Redesigning a two-helix minibinder against a DNA repair methyltransferase

The target was methylated-DNA–[protein]-cysteine S-methyltransferase, an enzyme that repairs alkylated DNA by moving the alkyl group onto one of its own cysteines. The complexes described here were modelled, and whether a change strengthened, weakened or left binding alone was decided by computation, not by measurement.

Target sequence: MKKLMHKINLHLRGEIQTYHEFKIDLCKETPFQQTTLLTTRKIPIGKTLSYQALAEKINSPKSCRAVGAALSQNPLPLIIPCHRIVSKKGIGGFTAELGIELKKYLLRLENHDI

Starting binder, 66 residues: MSSFSDSSEAYLEEAQKRLEEILDILLYGSPKLSSREKRRLSREMVELLMRIARALGLLEEEEEEQ

Folding the sequences together gives this model.
């Protein structure tokens, strides 16, 4: 736990962090939620996907709204980087879990392409 | 312990301690939480992340209530 807290504090101060070494348990989430969140976890720092692109990547191209809902239910912000999923029109409307201000901040830190 | 500037430092330390507690529950908790409980804790985590960033002077305060 102290390693994770240290990394979060460094990340918030502007030091790029990855969280792939931490095991996560999504057993209570539906299979669709698990697939969405685990695929999101693979998005590297400095890169983003649209909600539609993520829906296509999980082989459910008609599920863009459901993707957004799954991301809003992300139990582990930062560790599962839902802030890297953005709308095609900008930062995105499915950011309730993070709030728009934190999402903007994190994308800026990660040397954003938005 | 320093005294008069401690309120800001205590506020930050309290937020960091609560965040650590939430992460321990979400990652290593036993028994496992319901989805509703997880969502509540993750929302608190987001609030704590914002508080920590603001306390460190890393976010612009634009929409804080009067």
């Amino acid at each position: 736990m102290k390693k994770l807290m240290h990394k979060i504090n460094l990340h918030l101060r502007g030091e790029i962090q990855t969280y792939h070494e931490f095991k996560i348990d999504l057993c209570k989430e539906t299979p669709f939620q698990q697939t969405t969140l685990l695929t999101t976890r693979k998005i590297p720092i400095g890169k983003t996907l649209s909600y539609q692109a993520l829906a296509e990547k999980i082989n459910s191209p008609k599920s863009c709204r459901a993707v957004g809902a799954a991301l809003s239910q992300n139990p582990l912000p930062l560790i599962i980087p839902c802030h890297r999923i953005v709308s095609k029109k900008g930062i995105g409307g499915f950011t309730a879990e993070l709030g728009i201000e934190l999402k903007k901040y994190l994308l800026r830190l990660e040397n954003h392409d938005i | 312990m320093s005294s008069f500037s401690d309120s800001s430092e205590a506020y930050l330390e309290e937020a960091q301690k609560r965040l650590e507690e939430i992460l321990d529950i979400l990652l290593y908790g036993s028994p496992k939480l319901s989805s509703r409980e997880k969502r509540r804790l993750s929302r608190e985590m987001v609030e704590l992340l914002m508080r920590i960033a603001r306390a460190l002077g890393l976010l612009e305060e634009e929409e804080e209530e009067q």

In the starting model the binder laid two helices, joined by a short loop, against a mostly greasy surface. Its first helix ran along the target's N-terminal segment: binder L19, E20, L23 and D24 met target M1, L4 and M5, while L26 and L27 reached target L76 and I79. Near the loop, binder K32 and K38 formed salt bridges with target D25 and E29. The second helix crossed the target's proline-rich loop, where binder S42, M45 and V46 touched P75, P77 and L98, and then followed a target helix, with L49 and M50 against L102 and R54 in a salt bridge with E101. Binder L56 and L58 lay over target R13.

The first round combined M45Y, V46H and L49G, all on the second helix. M45 had touched target P77, V46 had touched P77 and L98, and L49 had sat between L78 and L102. The variant was expected to be a far weaker binder, and the starting design remained the incumbent. The model found no dependable placement for it, so there were no new contacts to read. Glycine has no side chain to fill a greasy site and histidine is more polar than valine, which may have contributed, but the three changes cannot be separated.

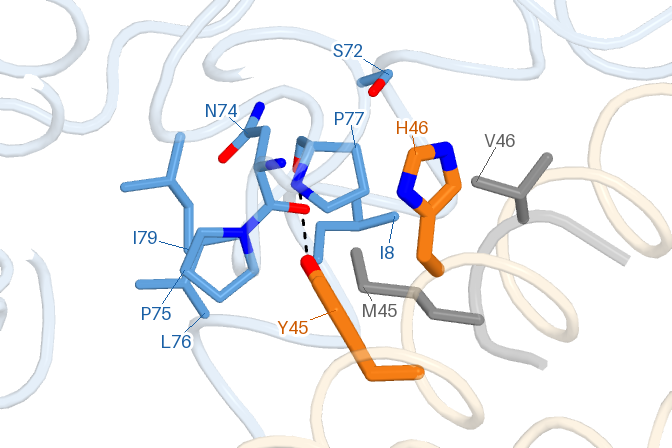
Binder substitutions V46H and M45Y near target P75, L76 and P77, with the old side chains in gray, the new ones in orange and the target's residues in blue. Dashes in these pictures mark polar contacts in a single prediction; the text goes by what most predictions agree on, which may be fewer bonds.

The next round brought L27M on the first helix together with V46S and L56Q on the second. L27 had rested on target L76 and I79, V46 on P77 and L98, and L56 on R13. This version ranked better and became the incumbent. M27 now touched target L4 and L76, S46 kept only L98, and Q56 stayed against R13 while its side chain hydrogen-bonded to the backbone of N9. The salt bridge from binder K32 to target D25 disappeared. A polar side chain at position 56 may suit the polar surroundings of N9 and R13, though the gain belongs to the trio.

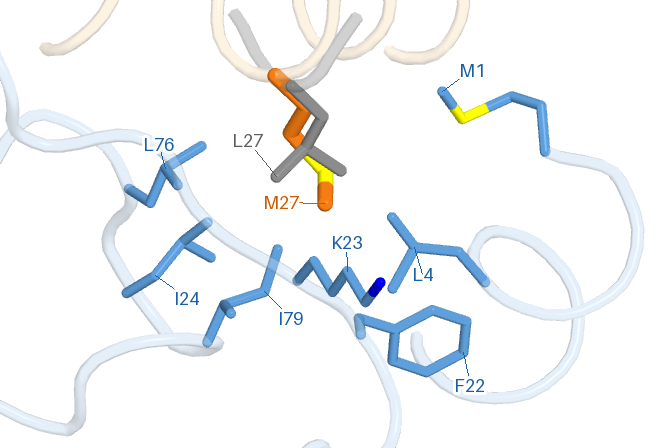
Binder substitution L27M beside target L4, L76 and I79.

From that incumbent, L19I on the first helix was paired with S46A on the second. L19 had been in contact with target M5, and S46 with L98. By the model, the pair was less likely to bind, and it was set aside. Both new residues kept their predecessors' contacts, and the main loss was elsewhere, where binder M45 no longer reached target L76. The contacts do not clearly explain the decline.

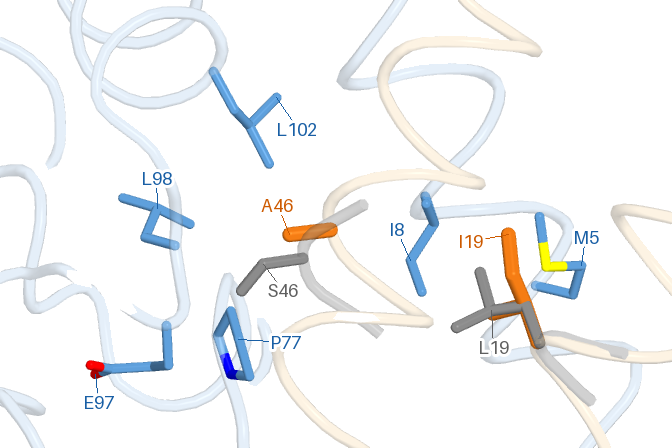
Binder substitutions S46A and L19I near target M5 and L98.

D24S and R39Q came next. D24, on the first helix, had touched target M1, while R39, on the second, had only grazed Q73 and E97. The variant ranked level with the incumbent, which was kept. S24 made only slight contact with M1, and Q39 stayed as peripheral as the arginine had been. Both positions lay at the fringe of the interface, which probably left little to gain or lose.

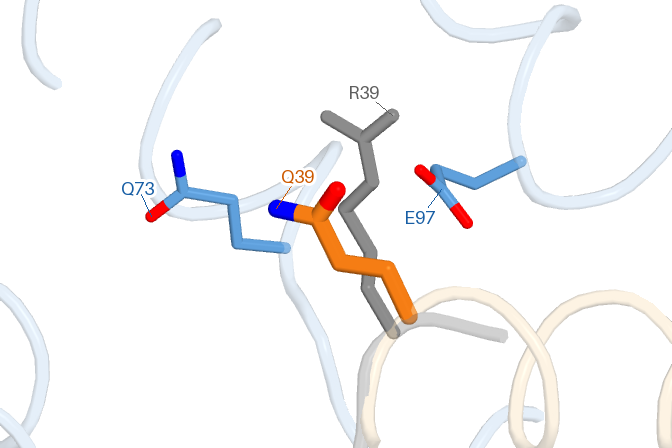
Binder substitution R39Q near target Q73 and E97.

The following round tested D24F with M45W. D24 again began against target M1, and M45 against L76 and P77. The result was expected to be a weaker binder, so the incumbent stood. Yet W45 had widened its reach to target I8, L76, P77 and I79, and its side chain hydrogen-bonded to the backbone of P77. F24, by contrast, held no steady contact with the target. A large greasy ring that finds no partner may be a liability, but the pairing leaves open which substitution did the harm.

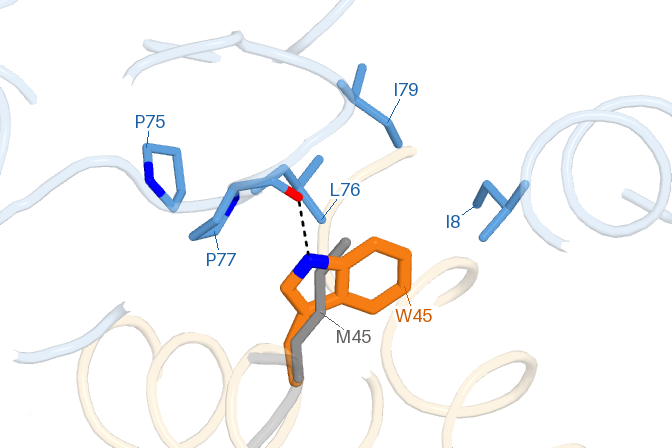
Binder substitution M45W near target I8, L76, P77 and I79.

Three substitutions followed: L23Y and D24V on the first helix, and M45R on the second. L23 had nestled against target M1 and L4, D24 against M1, and M45 against L76 and P77. The variant ranked far worse than the incumbent and was dropped. Y23 had gained contacts with target M5, I8, L76 and I79 and a side-chain hydrogen bond to the backbone of P77; R45 had bonded to the backbone of P75; and V24 had kept M1. Meanwhile, binder L26 lost L76, and K38 and S42 both lost P75. The larger side chains at 23 and 45 may have crowded out these neighbors.

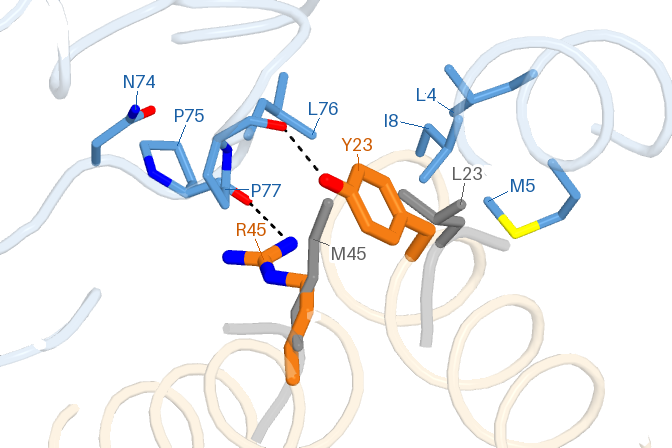
Binder substitutions L23Y and M45R near target L4, M5, L76, P75 and P77.

S42L and M45A, one helical turn apart on the second helix, were then tried together. The S42 side chain had hydrogen-bonded to the backbone of target P75, and M45 had covered L76 and P77. By the model this version was less likely to bind, and the incumbent held its place. L42 spread over target N74, P75 and P77 but could not make the serine's hydrogen bond, while A45 lost steady contact with the target. The salt bridge between binder R54 and target E101 also vanished. Alanine was probably too short to replace methionine, although the effect of L42 cannot be split off.

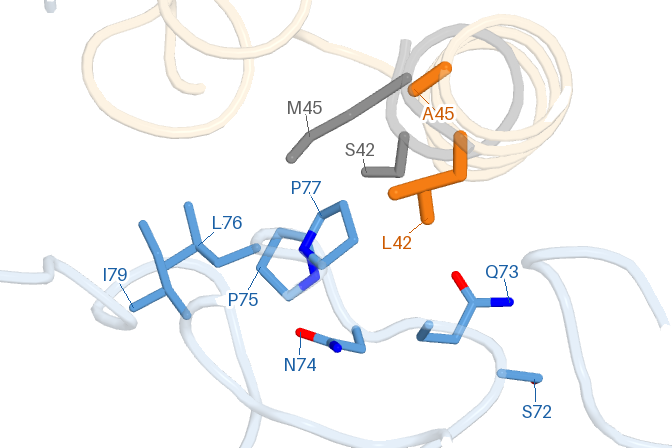
Binder substitutions S42L and M45A near target N74, P75, L76 and P77.

The next pair was A15L, on the first helix, and S35R, at the beginning of the second. Neither original residue had any steady contact with the target. The model ranked the pair better, and it became the incumbent. L15 still touched nothing on the target, and R35 came only lightly against K28, a residue of like charge. The interface contacts do not account for the improvement.

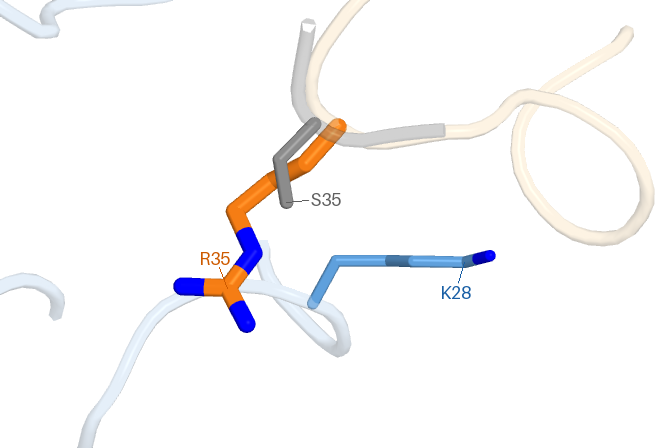
Binder substitution S35R near target K28.

Q16R, L19K and Q56R then placed three positive charges on the binder at once. Q16 had been hydrogen-bonded to target N9, L19 had covered M5, and Q56 had bonded to the backbone of N9 while lying against R13. The variant was expected to be a far weaker binder, and the incumbent was retained. No reliable pose emerged, so the new contacts are unknown. Arginine at 56 would have faced the target's own R13, and repulsion between like charges is a plausible part of the trouble.

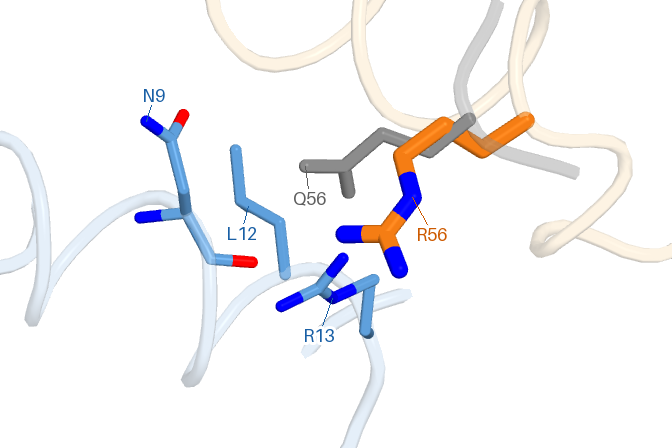
Binder substitution Q56R, laid onto the earlier design's pose, near target N9, L12 and R13.

Another round joined L33F, in the loop, to R54K, on the second helix. The backbone of L33 had hydrogen-bonded to target K28, and R54 had formed a salt bridge with E101. There was no real change in rank, and the incumbent was kept. K54 preserved the salt bridge, as expected of another positively charged side chain. F33 lost the backbone hydrogen bond and only brushed K28, and binder K38 lost its contacts with target E29 and P75.

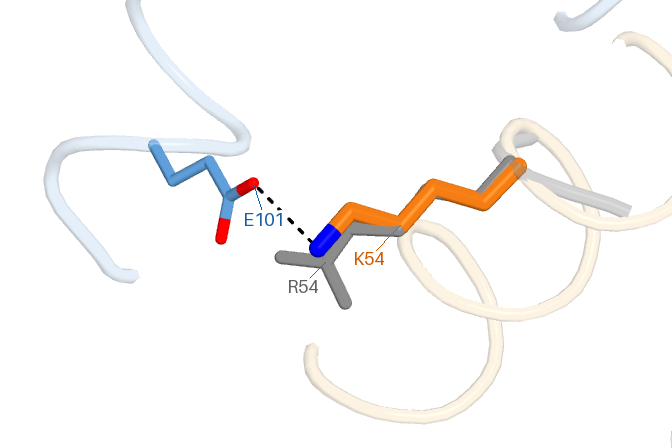
Binder substitution R54K near target E101.

L26K on the first helix was next combined with M50N and Q56W on the second. L26 had pressed against target L76, M50 had touched E101, L102 and Y105, and Q56 had kept its bond to the backbone of N9 and its contact with R13. The combination ranked far worse, leaving the incumbent in place. K26 still touched L76 and added a side-chain hydrogen bond to the backbone of P75. N50 bonded to the backbone of L98 but kept only L102 from the methionine's contacts. W56 covered target N9, L12 and R13 without the glutamine's hydrogen bond. Asparagine's shorter, more polar side chain may fit this greasy patch poorly, but any of the three could be to blame.

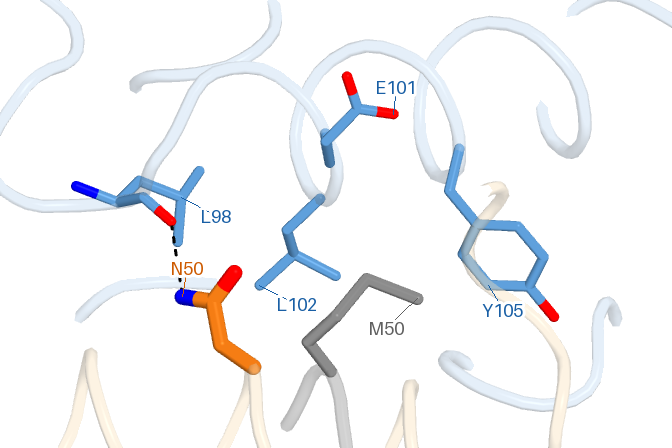
Binder substitution M50N near target L98, E101, L102 and Y105.

In the next round, L19M on the first helix accompanied L33N in the loop. L19 had sat against target M5, and the backbone of L33 had hydrogen-bonded to K28. The variant was less likely to bind, by the model, and the incumbent stayed. Both new residues repeated those contacts. The losses lay elsewhere: binder Q56 gave up its bond to the backbone of N9, and M50 its contact with Y105. Those losses may matter, but nothing at the two changed positions explains them.

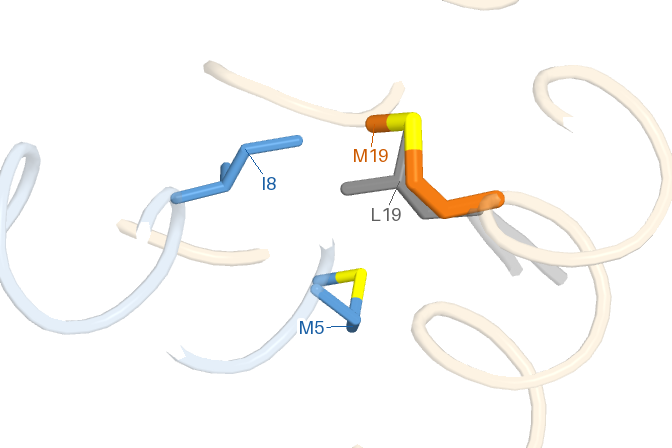
Binder substitution L19M near target M5 and I8.

S46T and L49M followed, both on the second helix. By now the S46 side chain hydrogen-bonded to the backbone of target E97 and touched L98, while L49 filled the space by L78 and L102. The pair ranked worse and was not carried forward. M49 kept both of the leucine's contacts and added L12, but T46 lost the hydrogen bond and made only light contact with P77, L98 and L102. Threonine's extra bulk may have disturbed a spot that suited serine, though the pairing keeps that uncertain.

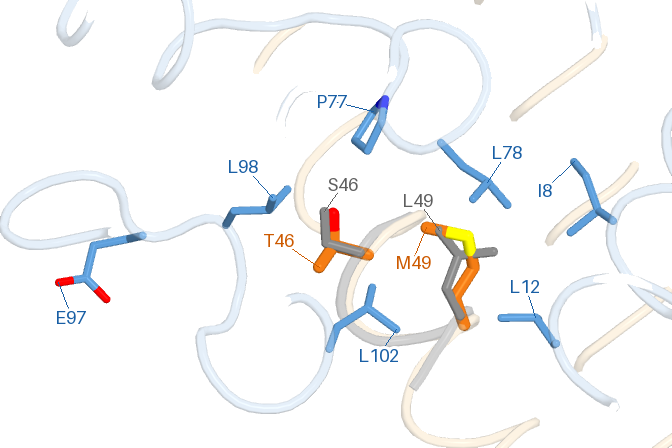
Binder substitutions L49M and S46T near target L78, E97, L98 and L102.

G29N, in the loop, was then coupled with K38Q, on the second helix. G29 had made no steady contact, whereas K38 had held a salt bridge with target E29 and touched P75. The result was expected to be a stronger binder and became the incumbent. N29's side chain hydrogen-bonded to target K28 and to D25, including its backbone. Q38 kept P75 but gave up the salt bridge, and binder R35 now lay more firmly against K28. The new polar contacts around N29 may have outweighed the lost charge pair.

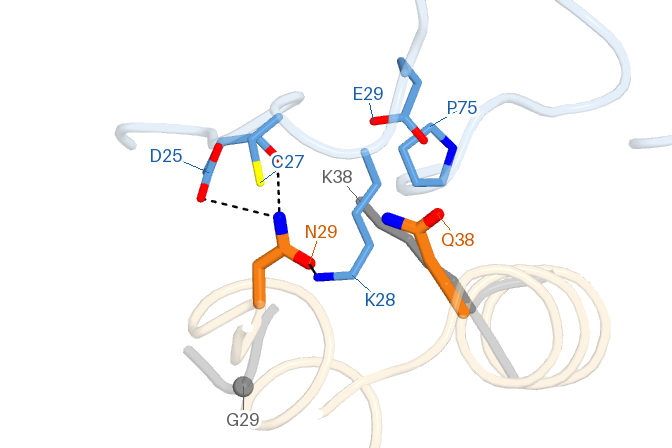
Binder substitutions K38Q and G29N near target D25, K28, E29 and P75.

The round after that changed two leucines of the first helix, with L19W and L23A. L19 had covered target M5, and L23 had covered M1 and L4. This variant ranked far worse, and the incumbent was unchanged. W19 reached target L4, M5 and I8, but A23 made only faint contact with L4, and N29 lost its hydrogen bonds to D25. One side chain had become much larger and the other much smaller, which probably upset the fit along this helix.

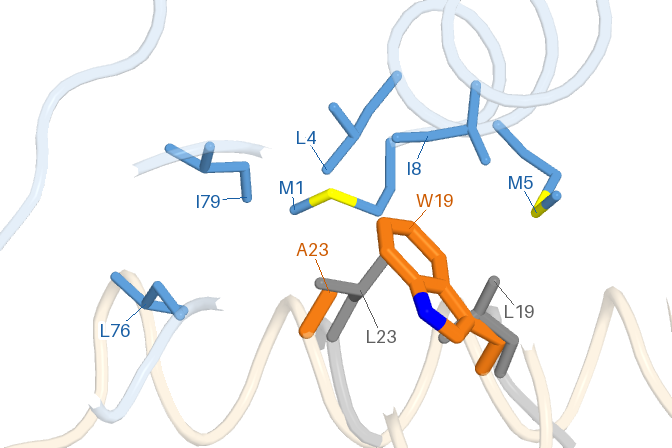
Binder substitutions L23A and L19W near target M1, L4, M5 and I8.

G57Q and L58R came next, near the end of the second helix. In the incumbent neither G57 nor L58 had steady contact with the target, although L58 had touched R13 and Y105 in the starting design. The model ranked the change better, and it became the incumbent. Q57 and R58 also stayed clear of the target, so the interface offers no explanation for the gain.

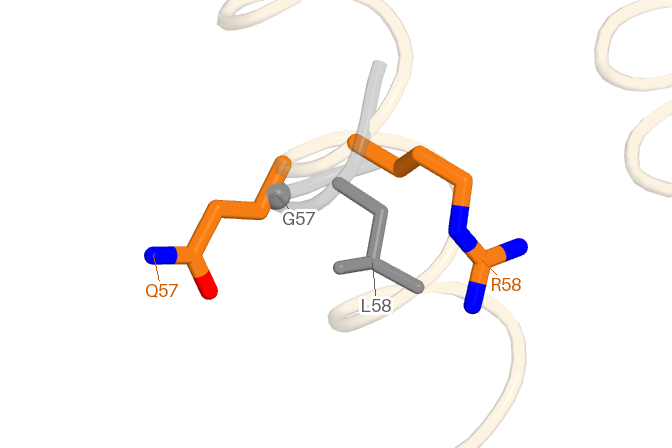
Binder substitutions G57Q and L58R, with no target residue close enough to be drawn.

S42L returned, this time with R43V beside it. The S42 side chain was again bonded to the backbone of target P75, and R43 had only skimmed E97. The pair was expected to be a weaker binder, and the incumbent stood. L42 touched target P75 and P77 but lost the hydrogen bond, V43 touched nothing steadily, and binder L26 lost L76. Trading a polar side chain for a greasy one at 42 may have cost more than the added contact returned.

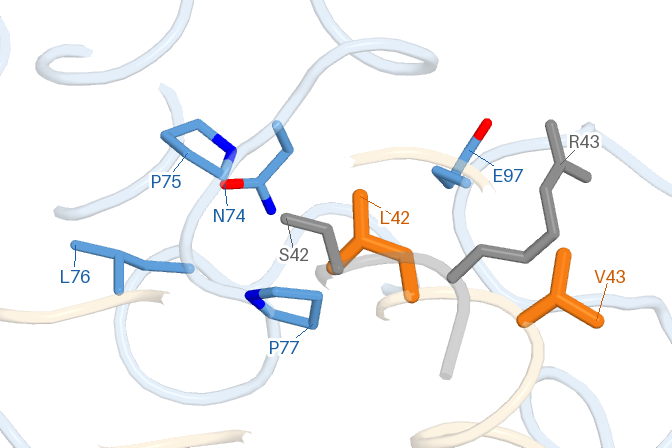
Binder substitutions S42L and R43V near target P75, P77 and E97.

The next round paired R35D with M50N, both on the second helix. R35 had hydrogen-bonded through its side chain to the backbone of target K28, and M50 had again covered E101, L102 and Y105. The variant ranked worse and was rejected. D35 made only light contact with K28 despite its opposite charge, N50 just grazed L102, and binder N29 lost its contacts with D25. The shorter side chains probably reached less of the target at both positions.

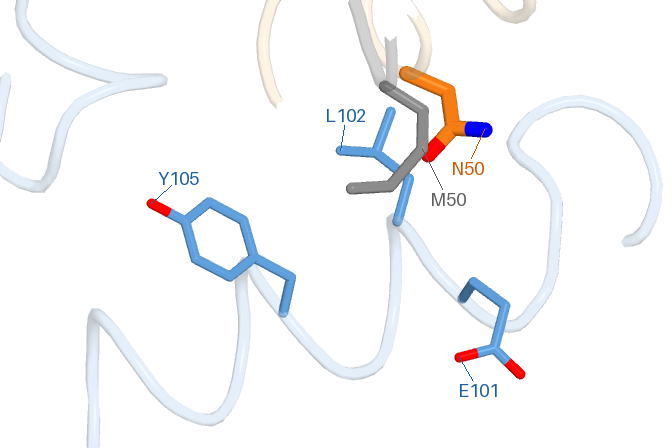
Binder substitution M50N near target E101, L102 and Y105.

The overall best was therefore the incumbent that carried G57Q and L58R. Relative to the starting design it held L27M, V46S, L56Q, A15L, S35R, G29N, K38Q, G57Q and L58R, and it was expected to be a far stronger binder.

Best design: MSSFSDSSEAYLEELQKRLEEILDILMYNSPKLSRREQRRLSREMSELLMRIARAQQRLEEEEEEQ

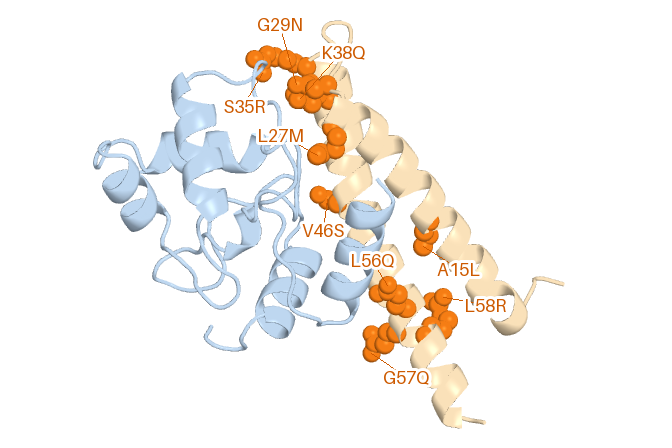
The whole final complex, with the target in pale blue, the binder in pale orange and the side chains that differ from the start as orange spheres.

What the predictions favor can be stated by region, with one caution: every round changed at least two residues, so no position was tested alone. Along the target's M1, L4 and M5, they favor leucine at binder 19 and 23; every replacement there, smaller, larger or charged, came in a losing round. Methionine at 27 and leucine at 26 complete this greasy strip by touching target L76. At the loop, asparagine at 29 and arginine at 35 offer polar contacts to target D25 and K28, whereas the salt bridges to D25 and E29 proved dispensable.

On the second helix, the predictions favor small polar serines at 42 and 46, which can bond to the target's backbone at P75 and E97. They favor methionine at 45, over P77, and at 50, against L102 and Y105, with leucine at 49 between L78 and L102. A positive side chain at 54 suits E101, and lysine seemed to serve as well as arginine. At 56, neutral, polar glutamine suits N9 and R13.

The things to avoid are extra positive charge facing R13, short or polar replacements for the greasy residues at the core, and large side chains chosen only because they touch more. Several variants gained contacts and still ranked worse, so the fit of the whole interface appears to count for more than the reach of any one residue.